User: The target is prefoldin subunit alpha 2 from Thermococcus: MAEEKKTRTLEQIQDEIRSYLGEIEYLRSQVGVIDATITDLRTVDATLAYLKEKGKGKEIYIPLGSGVAIRGKIENPDDVIMDVGAGILVGATVDEARENIEKRIKALMDLRLALLRKIEEDTRKVNELLKELQEMQPEKRE

The starting design is a 78-residue minibinder: SLQAKIARAISRFKNGEISLEEFKEELRKIGRESGDIDEFFFQYNIWIGILVEDEALMQEVTAAGLEVHEELKREAAQ

Predicted complex (target, then binder):
Amino acid sequence: MAEEKKTRTLEQIQDEIRSYLGEIEYLRSQVGVIDATITDLRTVDATLAYLKEKGKGKEIYIPLGSGVAIRGKIENPDDVIMDVGAGILVGATVDEARENIEKRIKALMDLRLALLRKIEEDTRKVNELLKELQEMQPEKRE
Amino acid sequence: SLQAKIARAISRFKNGEISLEEFKEELRKIGRESGDIDEFFFQYNIWIGILVEDEALMQEVTAAGLEVHEELKREAAQ
Repeated sequence: MAEEKKTRTLEQIQDEIRSYLGEIEYLRSQVGVIDATITDLRTVDATLAYLKEKGKGKEIYIPLGSGVAIRGKIENPDDVIMDVGAGILVGATVDEARENIEKRIKALMDLRLALLRKIEEDTRKVNELLKELQEMQPEKRE
Repeated sequence: SLQAKIARAISRFKNGEISLEEFKEELRKIGRESGDIDEFFFQYNIWIGILVEDEALMQEVTAAGLEVHEELKREAAQ
């Protein structure tokens, strides 16, 4: 097994630091998108729970656009429509829709955790590189 | 009415008449006075869909509503 020689210039270390910092910023942005999506899903889930329990006969307004809405009543609260991807809409019960939402939240939480772990890993690498960079300086100080 | 109070609060926030913190406080008041915080939240989520088209504003009011709803549920459980 050949031993790999490590040859890094000051410029190479600085470039690696910039690269990791850029990735960290991108990953933090993705976590933010995930958090917003989870918030939306939790909101829909709570709305579906209410719909099933007390929705029948409730008066709601249905938007037509341009600031105009019509008044309606909920006749069949356990009959909803879900987008299951690629613009395909299917009929579902409230329980089926809530189960789908729960699975999506769980998957997003797992992804969120994975991204946070990678941010932590990248942060440690930046700190190691910063220390290496400091040790290469002519007036070495701590 | 509950729906009218909700619509007015959303409109005032959308138009810049009140701050986010003032908006949340108004929502808390409406939710407490409603007598049914789950019905308040149900109607709220329908009304933001009617009144809010801007994606950034929609995200902001969705988060505010969920925060207030969770807070009021915690208060009711004590």

Where do they meet?

Reply: The site spans a helical face of the target, including Thr39, Thr43, Ala46, Thr47 and Tyr50, and neighbouring strands carrying Lys58, Ile60, Tyr61 and Arg71. The binder meets it mainly with helix 3, helped by helices 1 and 4. All structures and binding effects here are computed, and none is measured.

User: With valine in place of Asp38 and tyrosine in place of Ile46, is the binder poorer than the starting design?

Reply: Yes, it is predicted to be far poorer, and the start stays best. Both positions are in helix 3, where Asp38 rests against target Tyr50 and Ile46 against target Ile60. The variant has no reliable placement on the target. Tyrosine may be too bulky there, but either swap could be responsible.

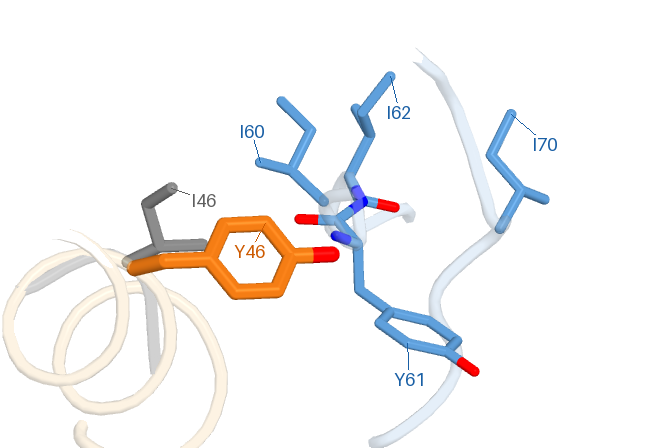
Tyrosine in place of Ile46, overlaid on the earlier pose near target Ile60 and Tyr61, with the old side chain gray, the new one orange and target residues blue. Dashes in these pictures mark polar contacts in a single prediction; only those that persist from model to model count as bonds in the text.

User: Is glutamate in place of Gln3 likely to strengthen binding?

Reply: Yes, predicted binding improves, making this the best design so far. In helix 1, Gln3 touches target Tyr61 and hydrogen-bonds to the backbone of target Glu59. Glutamate instead forms a salt bridge with target Arg71. That charge pairing apparently outweighs the old contacts, even though binder Gln43 also loses a hydrogen bond and binder Asn45 some packing.

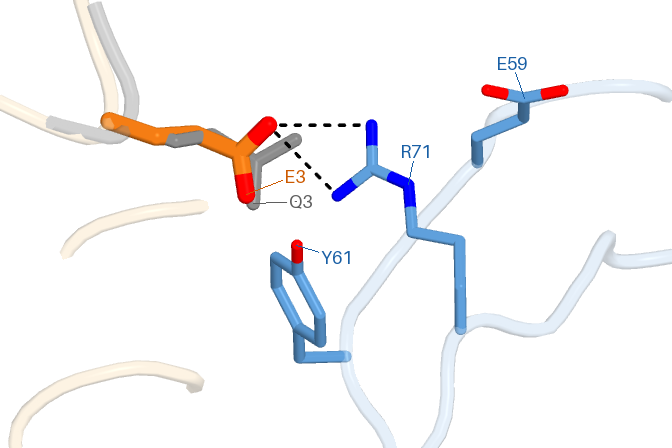
Glutamate in place of Gln3, with target Glu59, Tyr61 and Arg71.

User: Do phenylalanine in place of Glu3 and histidine in place of Gln43 loosen the hold?

Reply: Yes, the predicted hold is greatly reduced, with no dependable binding arrangement. Phenylalanine cannot form the salt bridge to target Arg71, a plausible cost. Gln43 in helix 3 only grazes target residues 58 to 60, but histidine there could contribute too.

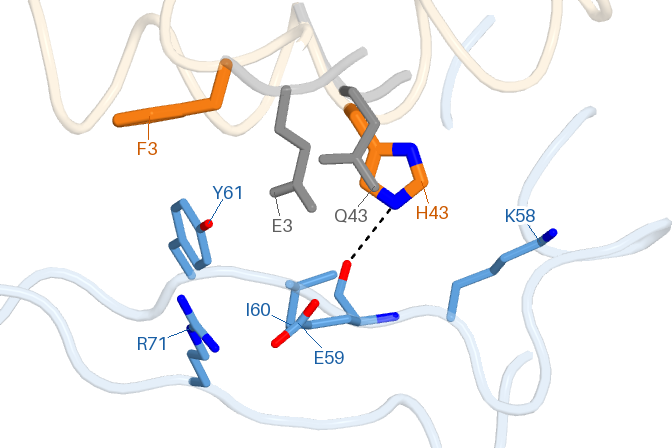
Phenylalanine in place of Glu3 and histidine in place of Gln43, with target Lys58, Glu59, Ile60, Tyr61 and Arg71.

User: How do glycine in place of Asp38 and lysine in place of Ile50 look for binding?

Reply: Very poor: computed binding deteriorates sharply, and no convincing complex emerges. Glycine removes the side chain lying against target Tyr50 and may destabilize helix 3. Lysine brings a charge where Ile50 packs against target Tyr61 and Pro63. Either could hurt.

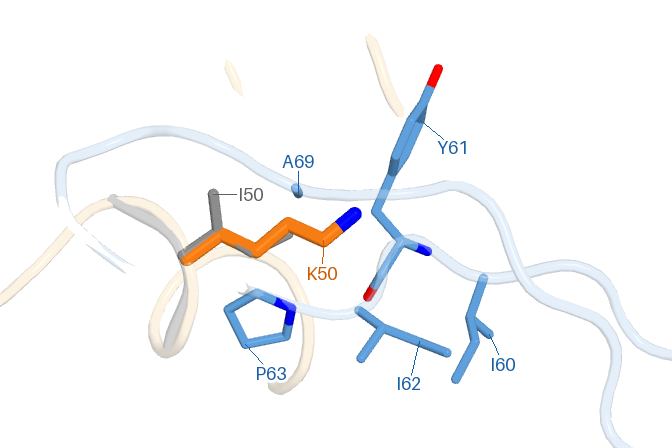
Lysine in place of Ile50, overlaid on the earlier pose near target Tyr61, Pro63 and Ala69.

User: Does serine in place of Asn45 make a poorer binder than the best design so far?

Reply: Yes, a far poorer one by prediction, with no trustworthy position on the target. Asn45, in helix 3, only brushes target Thr43 and Thr47 in the current design, so its contacts do not explain such a large drop.

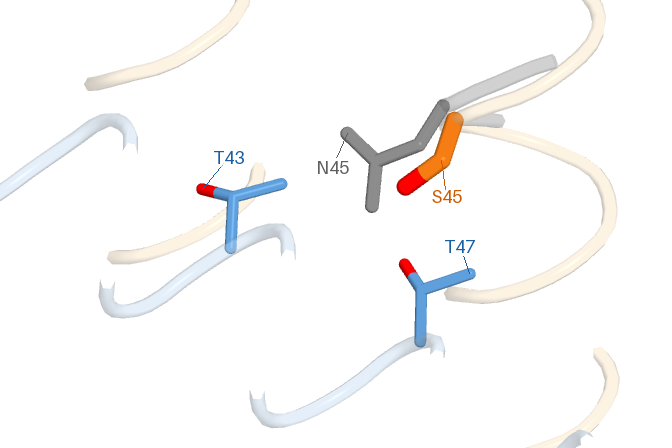
Serine in place of Asn45, with target Thr43 and Thr47.

User: Are isoleucine in place of Phe41 and leucine in place of Ile50 likely to strengthen binding?

Reply: No, they probably weaken it greatly, and the modelled placement becomes uncertain. Phe41 in helix 3 covers target Thr43 and Ala46, while Ile50 meets target Tyr61 and Pro63. Both replacements remain hydrophobic, which suggests that shape matters at one or both positions.

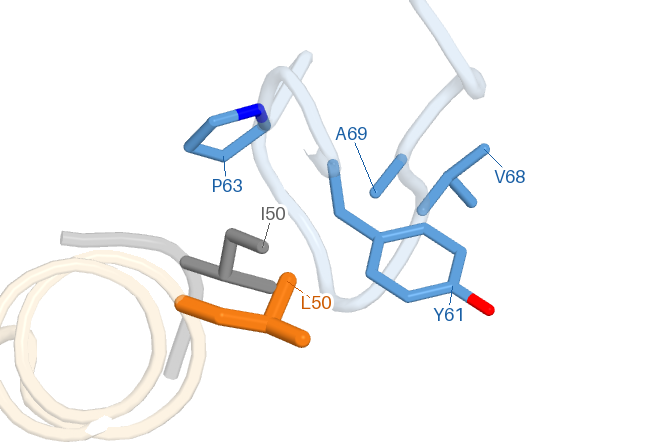
Leucine in place of Ile50, with target Tyr61, Pro63, Val68 and Ala69.

User: Do lysine in place of Ile48 and phenylalanine in place of Leu66 reduce the hold?

Reply: No, the predicted hold becomes firmer, and both join the best design so far. In helix 3, Ile48 has no lasting target contact, and lysine just reaches target Thr43. In helix 4, Leu66 packs against target Thr39, while phenylalanine covers target Arg42 as well. Binder Thr62 loses its packing on target Thr43. The broader coverage may help, but this design cannot separate the swaps.

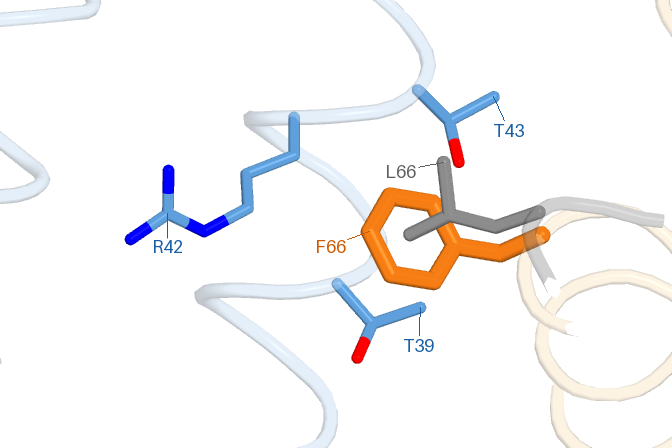
Phenylalanine in place of Leu66, with target Thr39, Arg42 and Thr43.

User: How do lysine in place of Gly49 and tyrosine in place of His69 look?

Reply: Promising: modelled binding improves, so both are carried forward. Neither old residue touches the target consistently. Tyr69 in helix 4 now packs against target Ala46, and Lys49 grazes target Pro63 and may steady helix 3 better than glycine. Elsewhere, binder Glu39 gains packing with target Lys58, binder Ile50 with target Ala69, and binder Glu53 hydrogen-bonds to the backbone of target Ser66. The gain belongs to the pair.

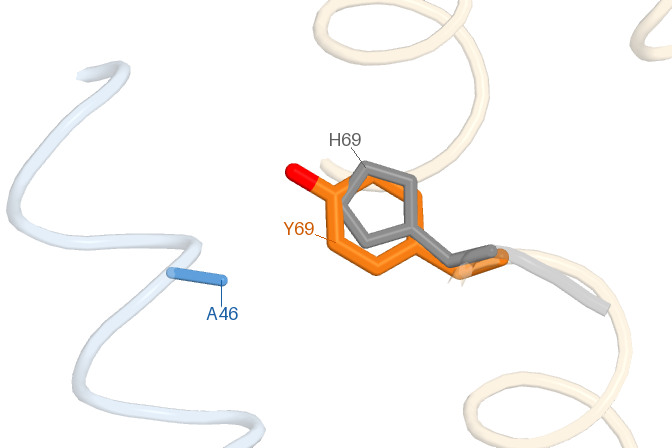
Tyrosine in place of His69, with target Ala46.

User: With tryptophan in place of Glu39 and asparagine in place of Lys48, is the binder poorer?

Reply: Yes, it is predicted to be poorer. At position 39 in helix 3, tryptophan keeps the packing against target Tyr50 and Lys58 and adds target Ile60, but loses the salt bridge to Lys58. Asn48 gives up the light touch on target Thr43. Binder Asp36 also loses its salt bridge to target Lys54, and binder Glu53 its hydrogen bond. Added packing seems not to repay those polar losses.

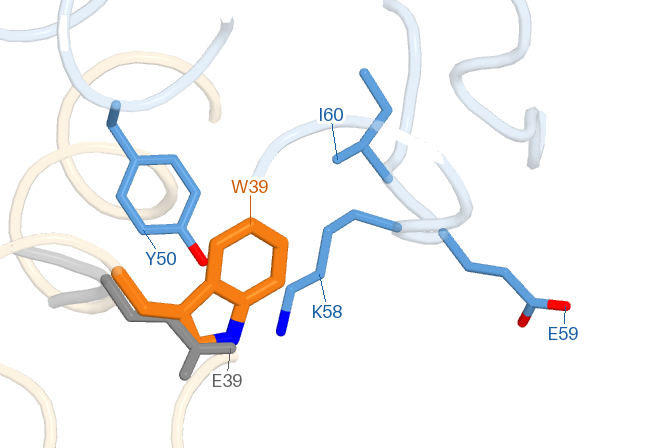
Tryptophan in place of Glu39, with target Tyr50, Lys58, Glu59 and Ile60.

User: Are serine in place of Asn45 and leucine in place of Ala63 likely to strengthen binding?

Reply: No, they are probably neutral, so neither is kept. Position 45 still skims target Thr43 and Thr47, and position 63 in helix 4 still skims target Thr39. Serine alone is very costly in the earlier design, so its effect apparently depends on the surrounding sequence, whether Leu63 or the swaps adopted since.

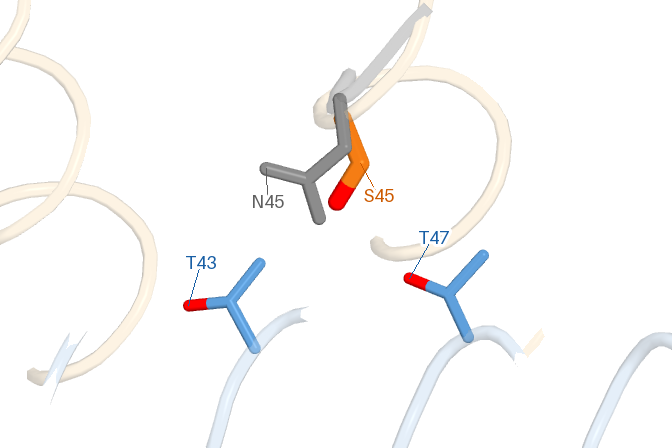
Serine in place of Asn45, with target Thr43 and Thr47.

User: Does leucine in place of Phe66 reduce the hold?

Reply: No, the predicted hold is about the same, and phenylalanine stays. Leucine now packs against both target Thr39 and Arg42, just as the ring does. An aromatic side chain therefore seems unnecessary here, which cautions against crediting Phe66 alone for the earlier gain.

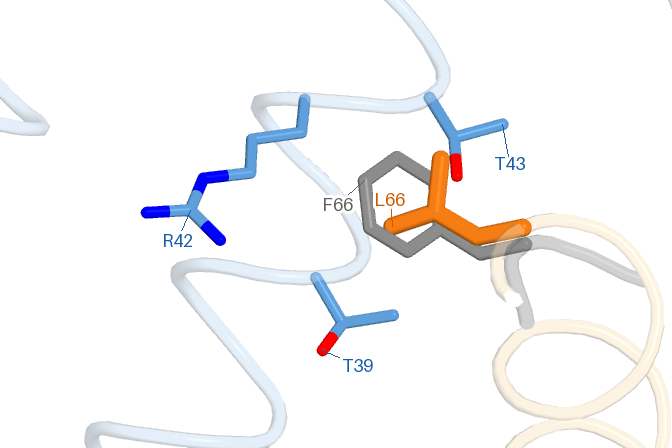
Leucine in place of Phe66, with target Thr39, Arg42 and Thr43.

User: How do methionine in place of Phe41 and methionine in place of Glu53 look?

Reply: Poor: computed binding deteriorates. Met41 keeps target Thr43 but misses target Ala46. In a binder loop, Met53 merely packs against target Ser66, where glutamate hydrogen-bonds to the backbone. Binder Phe42 also loses target Leu51. New hydrogen bonds from binder Asn45 apparently do not compensate, though neither swap is isolated.

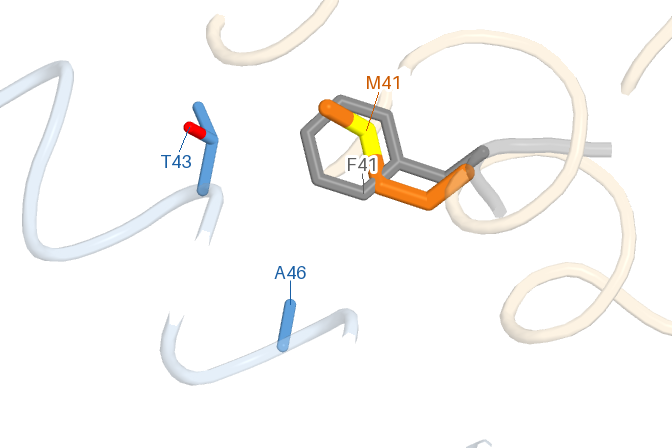
Methionine in place of Phe41, with target Thr43 and Ala46.

User: Do aspartate in place of Glu3 and valine in place of Ile46 make a poorer binder?

Reply: Yes, a poorer one is expected. Each side chain loses one carbon. Asp3 keeps its charge but loses the salt bridge to target Arg71, only grazing target Tyr61. Val46 brushes target Ile60 and Tyr61, whereas isoleucine packs against Ile60. Reach may matter at either position, or both.

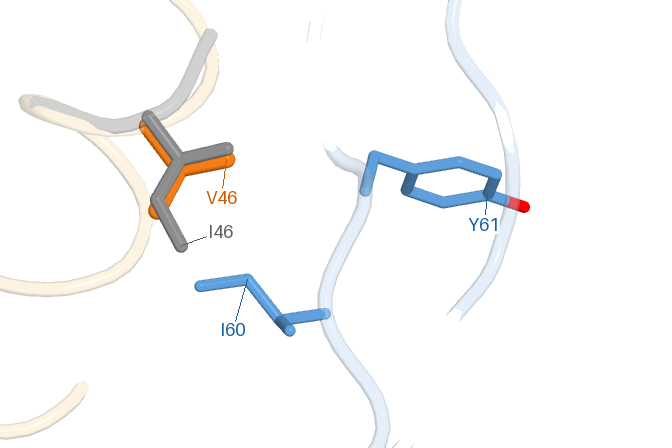
Valine in place of Ile46, with target Ile60 and Tyr61.

User: Is valine in place of Glu39 likely to strengthen binding?

Reply: No, it probably weakens it greatly. Valine still meets target Tyr50 but loses both the packing and the salt bridge with target Lys58. Farther off, binder Glu3 loses target Arg71 and binder Ile50 loses target Pro63. Together with the tryptophan design, this suggests that position 39 needs a long, negatively charged side chain.

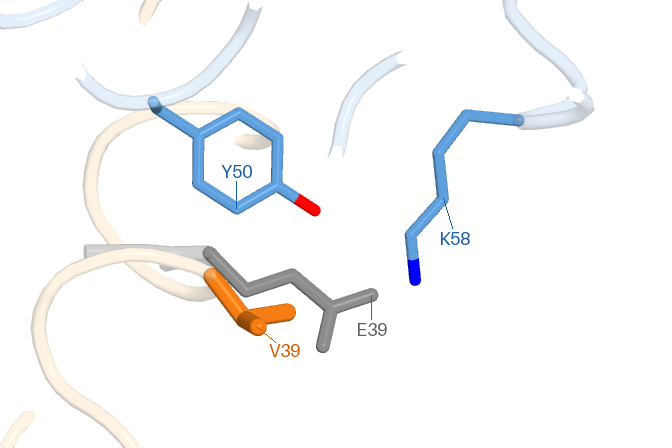
Valine in place of Glu39, with target Tyr50 and Lys58.

User: Does tyrosine in place of Phe41 loosen the hold?

Reply: Yes, the predicted hold is reduced. Tyrosine keeps the packing against target Thr43 and Ala46 and adds a hydrogen bond to Thr43, but binder Tyr69 loses its contact with Ala46. The hydroxyl may disturb that shared patch, or cost more to remove from water than its bond returns.

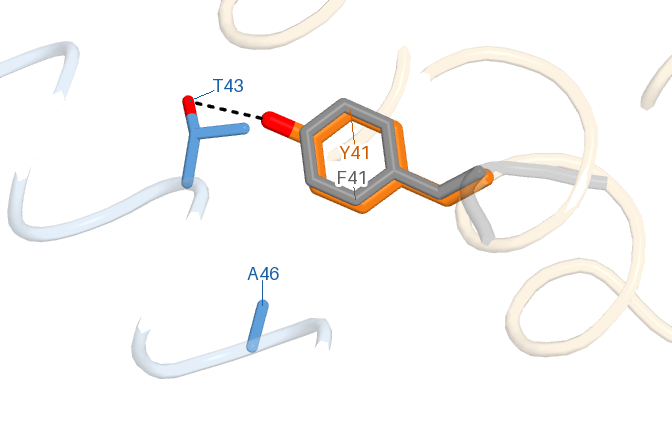
Tyrosine in place of Phe41, with target Thr43 and Ala46.

User: How does aspartate in place of Thr62 look?

Reply: Very poor: modelled binding deteriorates sharply. Thr62 in helix 4 lightly touches target Asp40 and Thr43, while aspartate makes no lasting contact. So little is lost that repulsion from target Asp40 seems a likelier explanation.

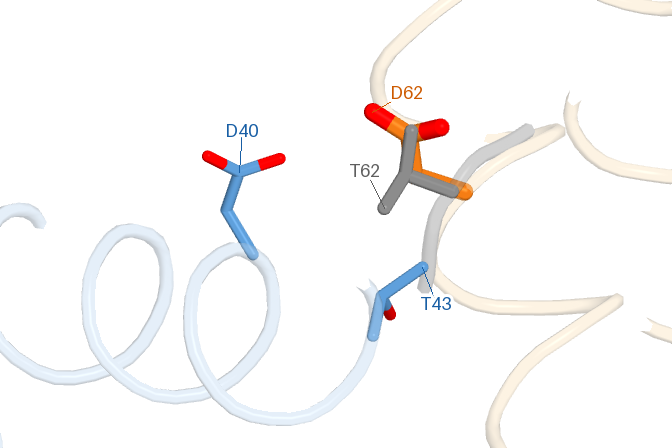
Aspartate in place of Thr62, with target Asp40 and Thr43.

User: With methionine in place of Phe41 and tyrosine in place of Lys49, is the binder poorer?

Reply: Yes, it is predicted to be poorer. Met41 again keeps target Thr43 and loses target Ala46, while Tyr49 only grazes target Pro63, as lysine does. Binder Asp38 loses target Tyr50, though a few contacts form elsewhere. Both methionine designs point toward position 41, but each includes a second swap.

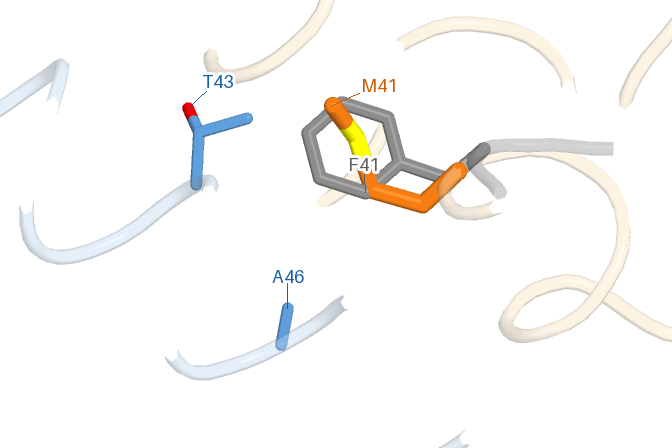
Methionine in place of Phe41, with target Thr43 and Ala46.

User: Which design is best overall?

Reply: The one carrying Glu3, Lys48, Lys49, Phe66 and Tyr69. It is predicted to bind far better than the start, with a confidently modelled interface. Its sequence is: SLEAKIARAISRFKNGEISLEEFKEELRKIGRESGDIDEFFFQYNIWKKILVEDEALMQEVTAAGFEVYEELKREAAQ

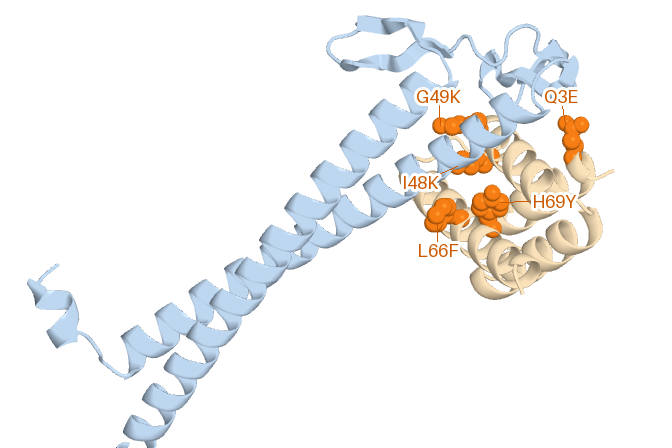
The whole final complex, with the target pale blue, the binder pale orange and side chains that differ from the start as orange spheres.

User: What does this target want from a binder?

Reply: The predictions favor a hydrophobic centre on helix 3. Phe41 covers target Thr43 and Ala46, Phe42 meets target Thr47, Tyr50, Leu51 and Ile60, and Ile46, Trp47 and Ile50 pack against target Ile60, Tyr61, Pro63 and Ala69. Phe42 and Trp47 are never swapped, so their importance rests on contacts alone.

Around that centre, they favor acidic side chains that reach the target's positive charges: Glu3 to Arg71, Asp36 to Lys54 and Glu39 to Lys58. Binder Asp38 rests against target Tyr50, and binder Glu53 hydrogen-bonds to target Ser66. On helix 4, either leucine or phenylalanine suits position 66, and Tyr69 adds coverage of target Ala46.

The predictions discourage replacing Glu39 with a hydrophobic residue, adding a hydroxyl to Phe41 or putting aspartate at position 62, near target Asp40. Designs that shorten Glu3, reshape Ile46 or Ile50, or remove the ring of Phe41 also fare worse, though always with two swaps at once.